# Fitting a nanobody to the helical face of a PIN-family toxin

A surface that mixes exposed hydrocarbon with acidic and basic side chains poses a double problem: a binder must cover the nonpolar groups without stripping water from charges it cannot pair. Such a site was the subject here, on a putative PIN-family toxin from a bacterial toxin-antitoxin system.

Target sequence: MKVIIDTNVLLSAAWKDKTPEEVVLWILSQDDWEWVVSEDILTEYREVIHREKFGLDSEILDRWETIIRELTTLIDINIDIEFPRDKRDAKFLACALISQADYFITGDKDFSEAKKIINTTVISVSAFKNLVIQK

Starting nanobody: QVQLQESGGGLVQAGGSLRLSCVASGRISSFRIMVWFRQAPGKERKFVAAILDDVTVYAESVKGRFTISRDNAKNTVHLQMNSLKPEDTAVYYCHSLDLNTIKKYWGKGTQVTVSS

All structures and binding outcomes below were computed, and none was measured. A script made each mutant from the best design so far, called the parent sequence. Numbering is sequential along each chain rather than by an antibody scheme, and residues belong to the nanobody unless assigned to the target.

## Mutant 1

Due to isoleucine in place of Leu97 and histidine in place of Leu99, the predicted interaction was undermined. Both CDR3 leucines had rested on target Leu71, with Leu99 also reaching target Ile67. Ile97 only grazed this patch, and the more polar His99 moved to target Thr66 and Glu70, suggesting a loss of hydrophobic cover.

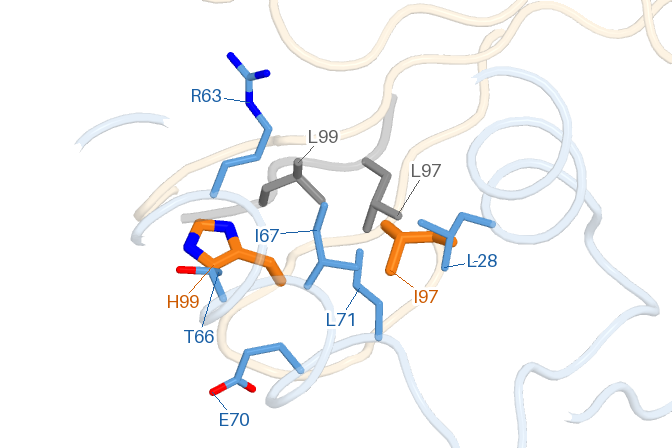
Isoleucine in place of Leu97 and histidine in place of Leu99 (old side chains gray, new orange), with target Ile67, Glu70 and Leu71 in blue. These views use one predicted model apiece and draw its polar contacts as dashes; a bond that most other predictions lack is treated as absent in the text.

## Mutant 2

With lysine in place of Ser30 and leucine in place of Val35, binding was predicted to be reduced. In CDR1, Ser30 had lacked a steady partner, while Val35 had touched target Ser29. Leucine may have crowded that spot, but no reliable pose emerged to show it.

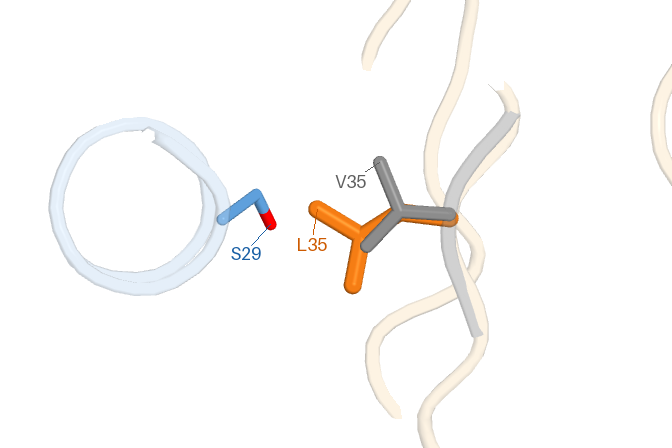
Leucine in place of Val35 beside target Ser29, overlaid on the parent pose.

## Mutant 3

Modelled engagement by the mutant with tryptophan in place of Phe31 and arginine in place of Val55 intensified greatly. Trp31 kept the CDR1 contact with target Asp62 and Arg63. In CDR2, valine had simply leaned on target Glu21 and Leu25. Arginine kept both contacts, reached target Lys18 and Glu22, formed a salt bridge with target Glu21 and hydrogen-bonded to the backbone of target Lys16. Its long stem and charged tip plausibly suited this mixed surface, though tryptophan may also have contributed. Both edits entered the parent sequence.

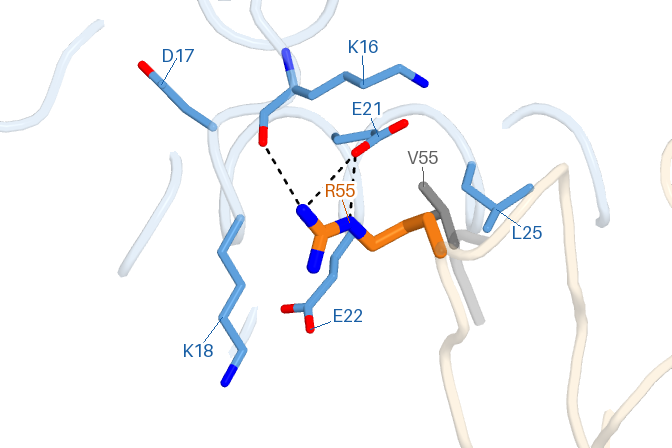
Arginine in place of Val55, with target Lys16, Lys18, Glu21, Glu22 and Leu25.

## Mutant 4

With phenylalanine in place of both Ile33 and His95, the predicted interaction was about as strong as before. Position 33 in CDR1 kept target Leu25 but exchanged target Leu28 for Ser29. Position 95 in CDR3, formerly just brushing target Asp31, also settled against target Ser29. The pose shifted without evident benefit, and neither edit was kept.

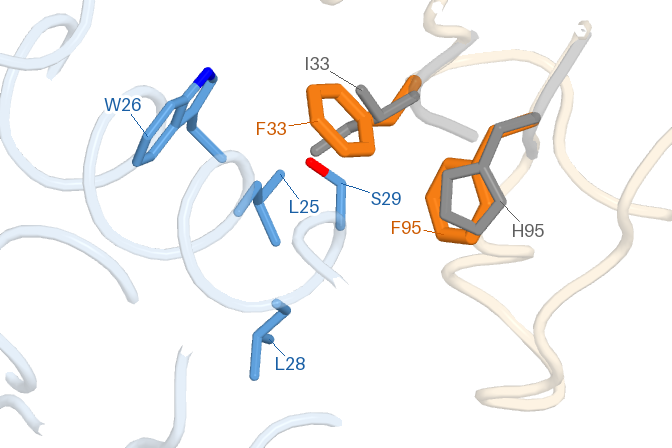
Phenylalanine in place of Ile33 and His95 near target Leu25, Leu28 and Ser29, with the parent overlaid on the new pose.

## Mutant 5

Predicted binding with isoleucine in place of Ala50 improved. This CDR2 alanine had touched target Leu25, whereas the larger side chain reached target Trp26, probably burying more nonpolar surface. Framework Phe47 also gained target Ile133, and the Tyr58 backbone hydrogen-bonded to target Gln134. The edit was carried forward.

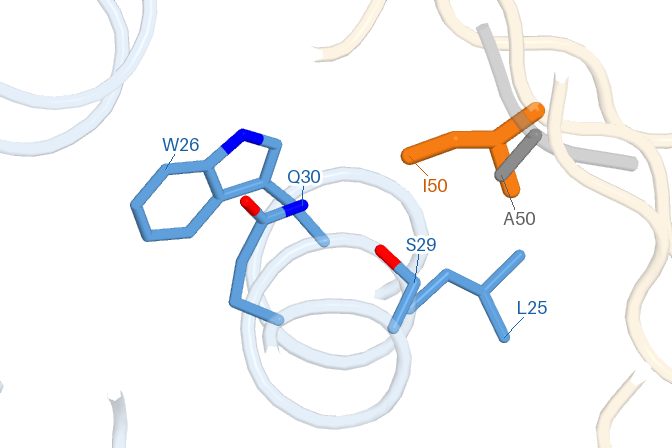
Isoleucine in place of Ala50, with target Leu25, Trp26 and Ser29.

## Mutant 6

Computed engagement by the mutant with tryptophan in place of Leu52 and valine in place of Ile102 waned. Trp52 in CDR2 retained target Leu25 and added a hydrogen bond to target Glu21, while Val102 in CDR3 still met target Glu70 and Leu71. However, Ile33 lost target Leu28 and Ile50 lost target Trp26, so the bulky indole may have made its contacts at its neighbours' expense.

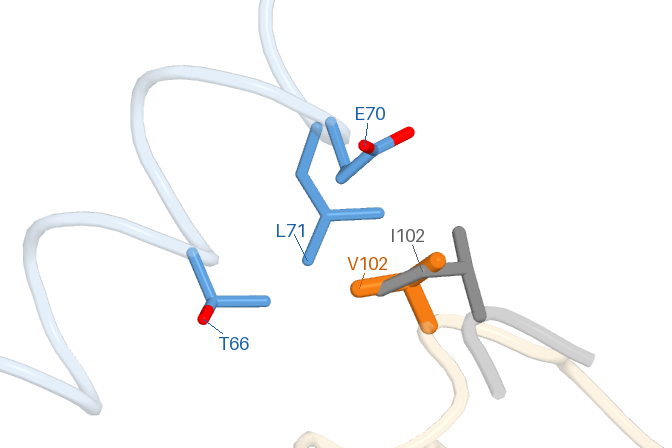
Valine in place of Ile102, with target Thr66, Glu70 and Leu71.

## Mutant 7

Due to tryptophan in place of Asp53 and histidine in place of Ala59, both in CDR2, the modelled interaction was severely undermined. Tryptophan lay against target Arg63 and Ile67, which apparently could not make up for aspartate's salt bridge to that arginine. Position 59 remained marginal, near target Gln134.

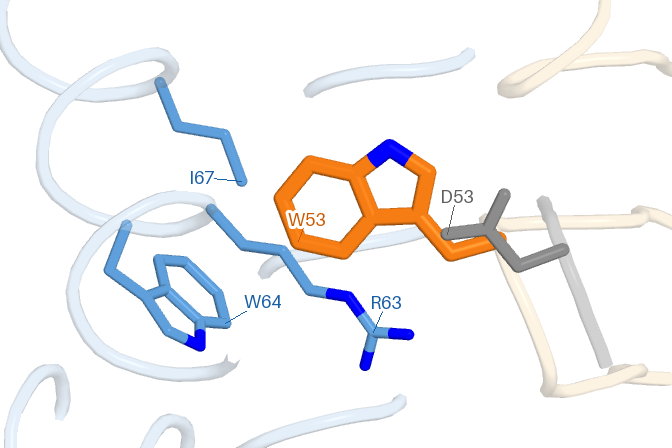
Tryptophan in place of Asp53 near target Arg63 and Ile67, with the parent overlaid on the new pose.

## Mutant 8

Binding with asparagine in place of Asp53 and serine in place of Thr56 was predicted to fall sharply. Asparagine, similar in size but neutral, lost the salt bridge to target Arg63 and only skimmed target Glu21. Ser56 gave up a faint contact with target Glu22. The missing charge seemed the likelier cause, although Arg55 also lost packing.

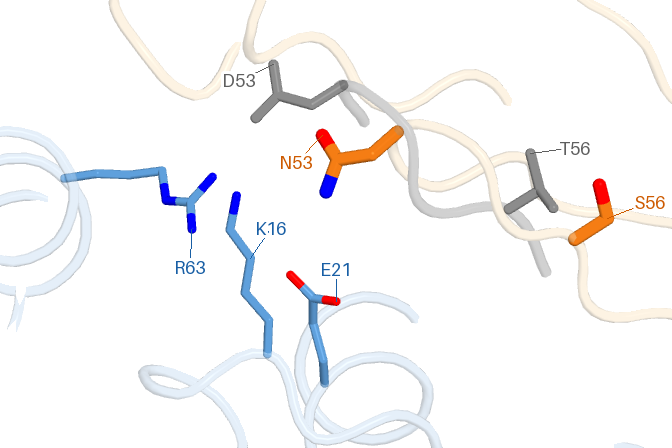
Asparagine in place of Asp53 and serine in place of Thr56, with target Lys16, Glu21 and Arg63.

## Mutant 9

Predicted engagement by the mutant with leucine in place of Ile50 and asparagine in place of Lys104 waned greatly. Lys104 in CDR3 had formed a salt bridge with target Asp31, but asparagine found no lasting partner. The nanobody shifted, taking position 50 from target Trp26 to target Gln100. Either the altered branching or the lost charge could have been responsible.

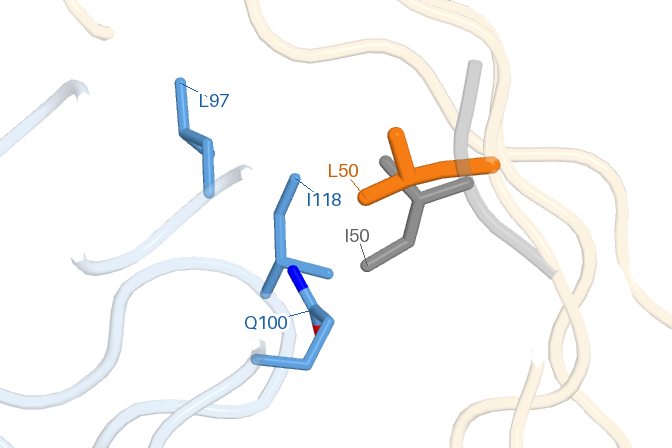
Leucine in place of Ile50 near target Leu97, Gln100 and Ile118, with the parent overlaid on the new pose.

## Mutant 10

Due to phenylalanine in place of Leu97, the computed interaction was much weakened. The ring pressed against target Leu28 and Leu71, which leucine had only grazed in this parent. But the pose moved, parting Trp31 from target Arg63, Ile33 from target Leu28 and Arg55 from target Lys16. The ring was probably too large for the existing arrangement.

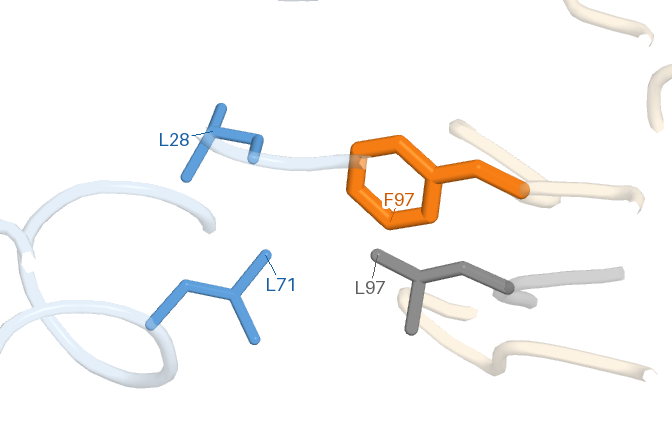
Phenylalanine in place of Leu97, with target Leu28 and Leu71.

## Mutant 11

With phenylalanine in place of Trp31 and threonine in place of Arg55, expected binding was greatly reduced. In a shifted pose, Phe31 lost hold of target Arg63. Thr55 hydrogen-bonded to target Glu22 but lacked arginine's links to target Lys16 and Glu21, consistent with a need for reach and charge.

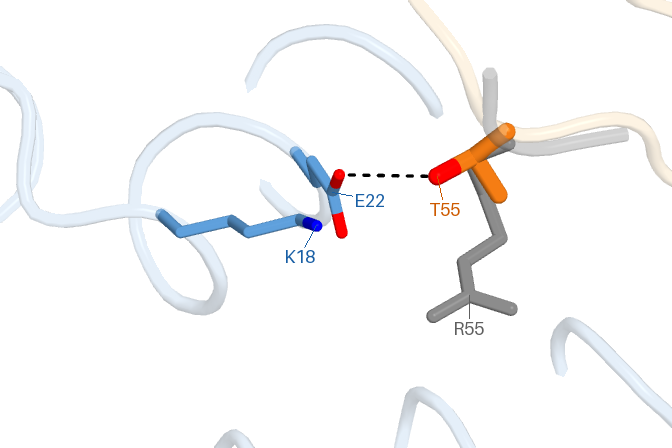
Threonine in place of Arg55 near target Lys18 and Glu22, with the parent overlaid on the new pose.

## Mutant 12

Modelled engagement by the mutant with glutamine in place of Lys104 fell steeply. The salt bridge to target Asp31 vanished, and the nanobody adopted a different pose, with glutamine hydrogen-bonded to the backbone of target Lys116. This lone edit suggested that a positive charge here helped orient the binder.

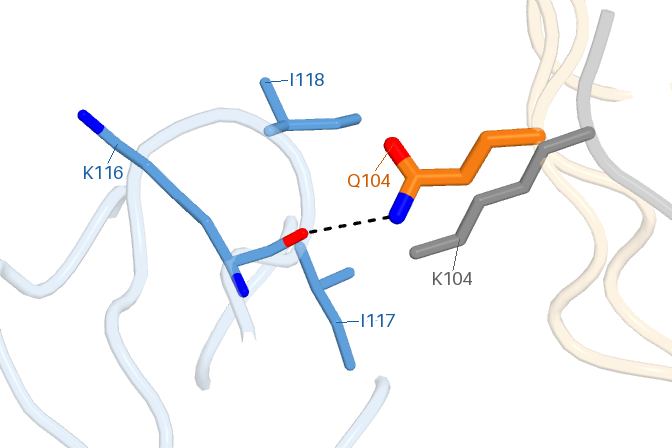
Glutamine in place of Lys104 near target Lys116, with the parent overlaid on the new pose.

## Mutant 13

Due to glycine in place of Ile33 and methionine in place of Leu52, the predicted interaction was badly undermined. Both original residues had covered target Leu25, and Ile33 also met target Leu28. Removing one side chain and making the other more flexible may have loosened this cluster, but the pose was too uncertain to tell.

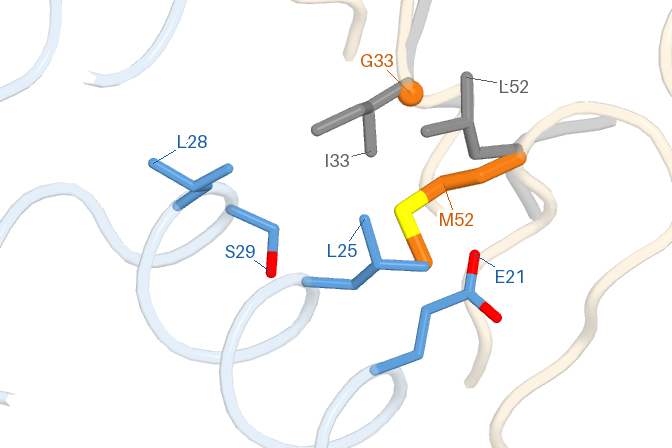
Glycine in place of Ile33 and methionine in place of Leu52 near target Leu25 and Leu28, overlaid on the parent pose.

## Mutant 14

Computed binding with valine in place of Leu52 and leucine in place of Thr56 dropped sharply. Val52 still touched target Leu25, while Leu56 lost the slight contact with target Glu22. The pose slid, bringing Arg32 into a salt bridge with target Glu21 but also near the like charges of target Lys16 and Arg63. The shorter valine may have required this movement to reach its partner.

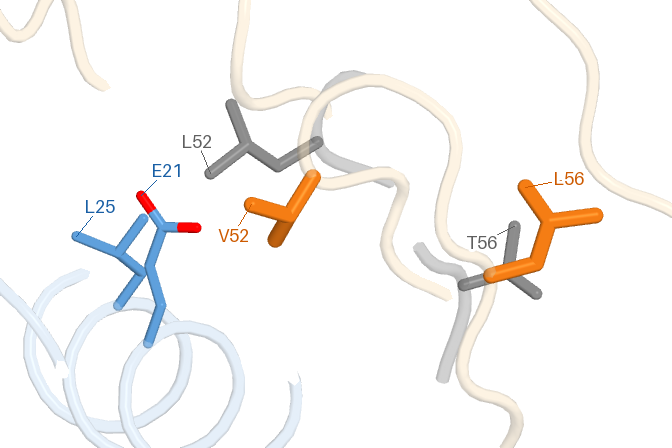
Valine in place of Leu52 and leucine in place of Thr56 near target Glu21 and Leu25, with the parent overlaid on the new pose.

## Mutant 15

Engagement by the mutant with alanine in place of Ile50 and threonine in place of Arg55 was predicted to wane. Alanine no longer reached target Trp26. Threonine still lay on target Glu21 and Leu25, but offered that glutamate a hydrogen bond instead of a salt bridge. Both smaller side chains plausibly shared in the loss.

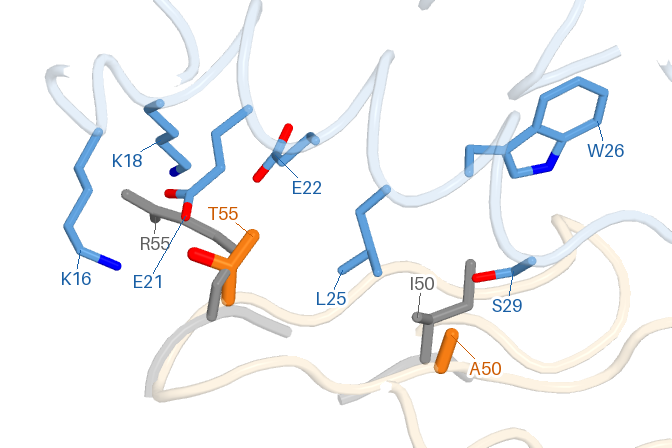
Alanine in place of Ile50 and threonine in place of Arg55, with target Glu21, Leu25 and Trp26.

## Mutant 16

Due to threonine in place of Ile33 and isoleucine in place of Tyr58, the modelled interaction was greatly weakened. Polar threonine scarcely met target Leu25 and left target Leu28, probably uncovering hydrophobic surface. In CDR2, position 58 lost its backbone hydrogen bond to target Gln134, so neither edit could be singled out.

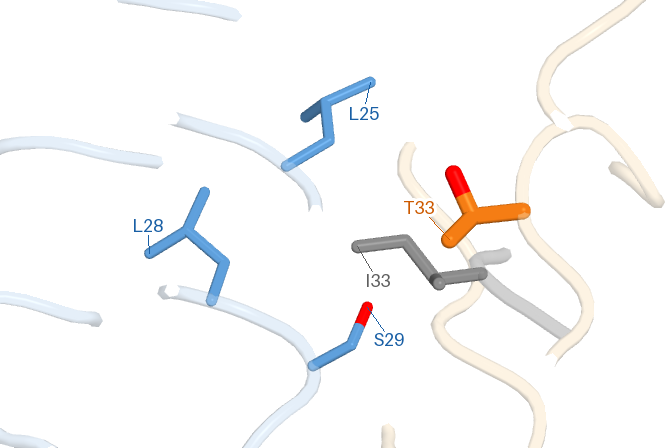
Threonine in place of Ile33, with target Leu25, Leu28 and Ser29.

## Mutant 17

With valine in place of Asn100 and arginine in place of Lys104, predicted binding improved. Position 100 in CDR3 had no stable target contact before or after. Where lysine had formed a salt bridge, arginine lay against target Asp31 and hydrogen-bonded to the backbone of target Leu28, while Ile50 added target Leu25 and Ser29. The broad, still positive guanidinium group may have seated the binder better, though an indirect effect of valine remained possible. Both edits were kept.

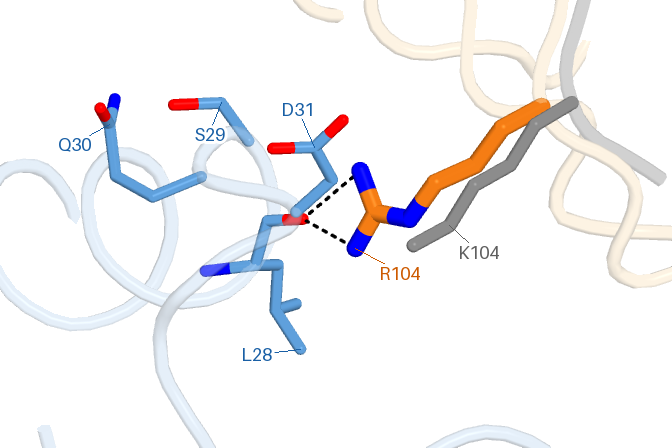
Arginine in place of Lys104, with target Leu28 and Asp31.

## Mutant 18

Computed engagement by the mutant with glutamate in place of Asp53 and threonine in place of Arg55 waned greatly. Glutamate preserved the salt bridge to target Arg63, but threonine gave up target Lys16 and Lys18 and the charge pairing with target Glu21. That pointed to the loss of arginine, without excluding a cost from the longer acid.

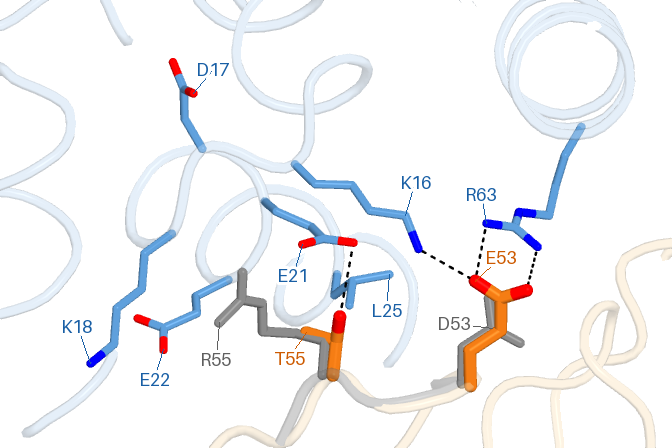
Glutamate in place of Asp53 and threonine in place of Arg55, with target Lys16, Glu21 and Arg63.

## The resulting design

Mutant 17 was the best overall, predicted to bind far better than the starting nanobody. It carried Trp31, Ile50, Arg55, Val100 and Arg104.

Final sequence: QVQLQESGGGLVQAGGSLRLSCVASGRISSWRIMVWFRQAPGKERKFVAIILDDRTVYAESVKGRFTISRDNAKNTVHLQMNSLKPEDTAVYYCHSLDLVTIKRYWGKGTQVTVSS

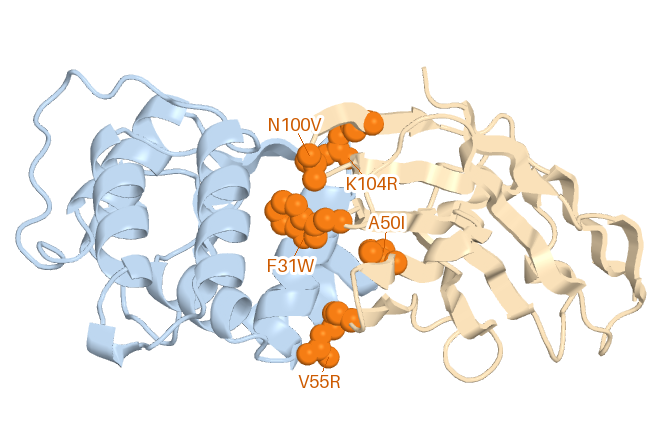
The final complex, with the target pale blue, the nanobody pale orange and the side chains changed from the start as orange spheres.

The predictions favored an aliphatic centre: Ile33, Ile50 and Leu52 over target Leu25, Trp26 and Leu28, with Leu97 and Ile102 against target Leu71. Around it they favored arginine at 55 for target Glu21 and the target Lys16 backbone, aspartate at 53 and tryptophan at 31 by target Arg63, and a positive side chain at 104 near target Asp31. Single edits supported the choices at 50, 97 and 104, while the others rested on paired edits.

The models disfavored mutants that neutralized 53, 55 or 104, shrank the central hydrophobic residues, or placed aromatic rings at 52 or 97, where new local contacts came with losses elsewhere in the interface.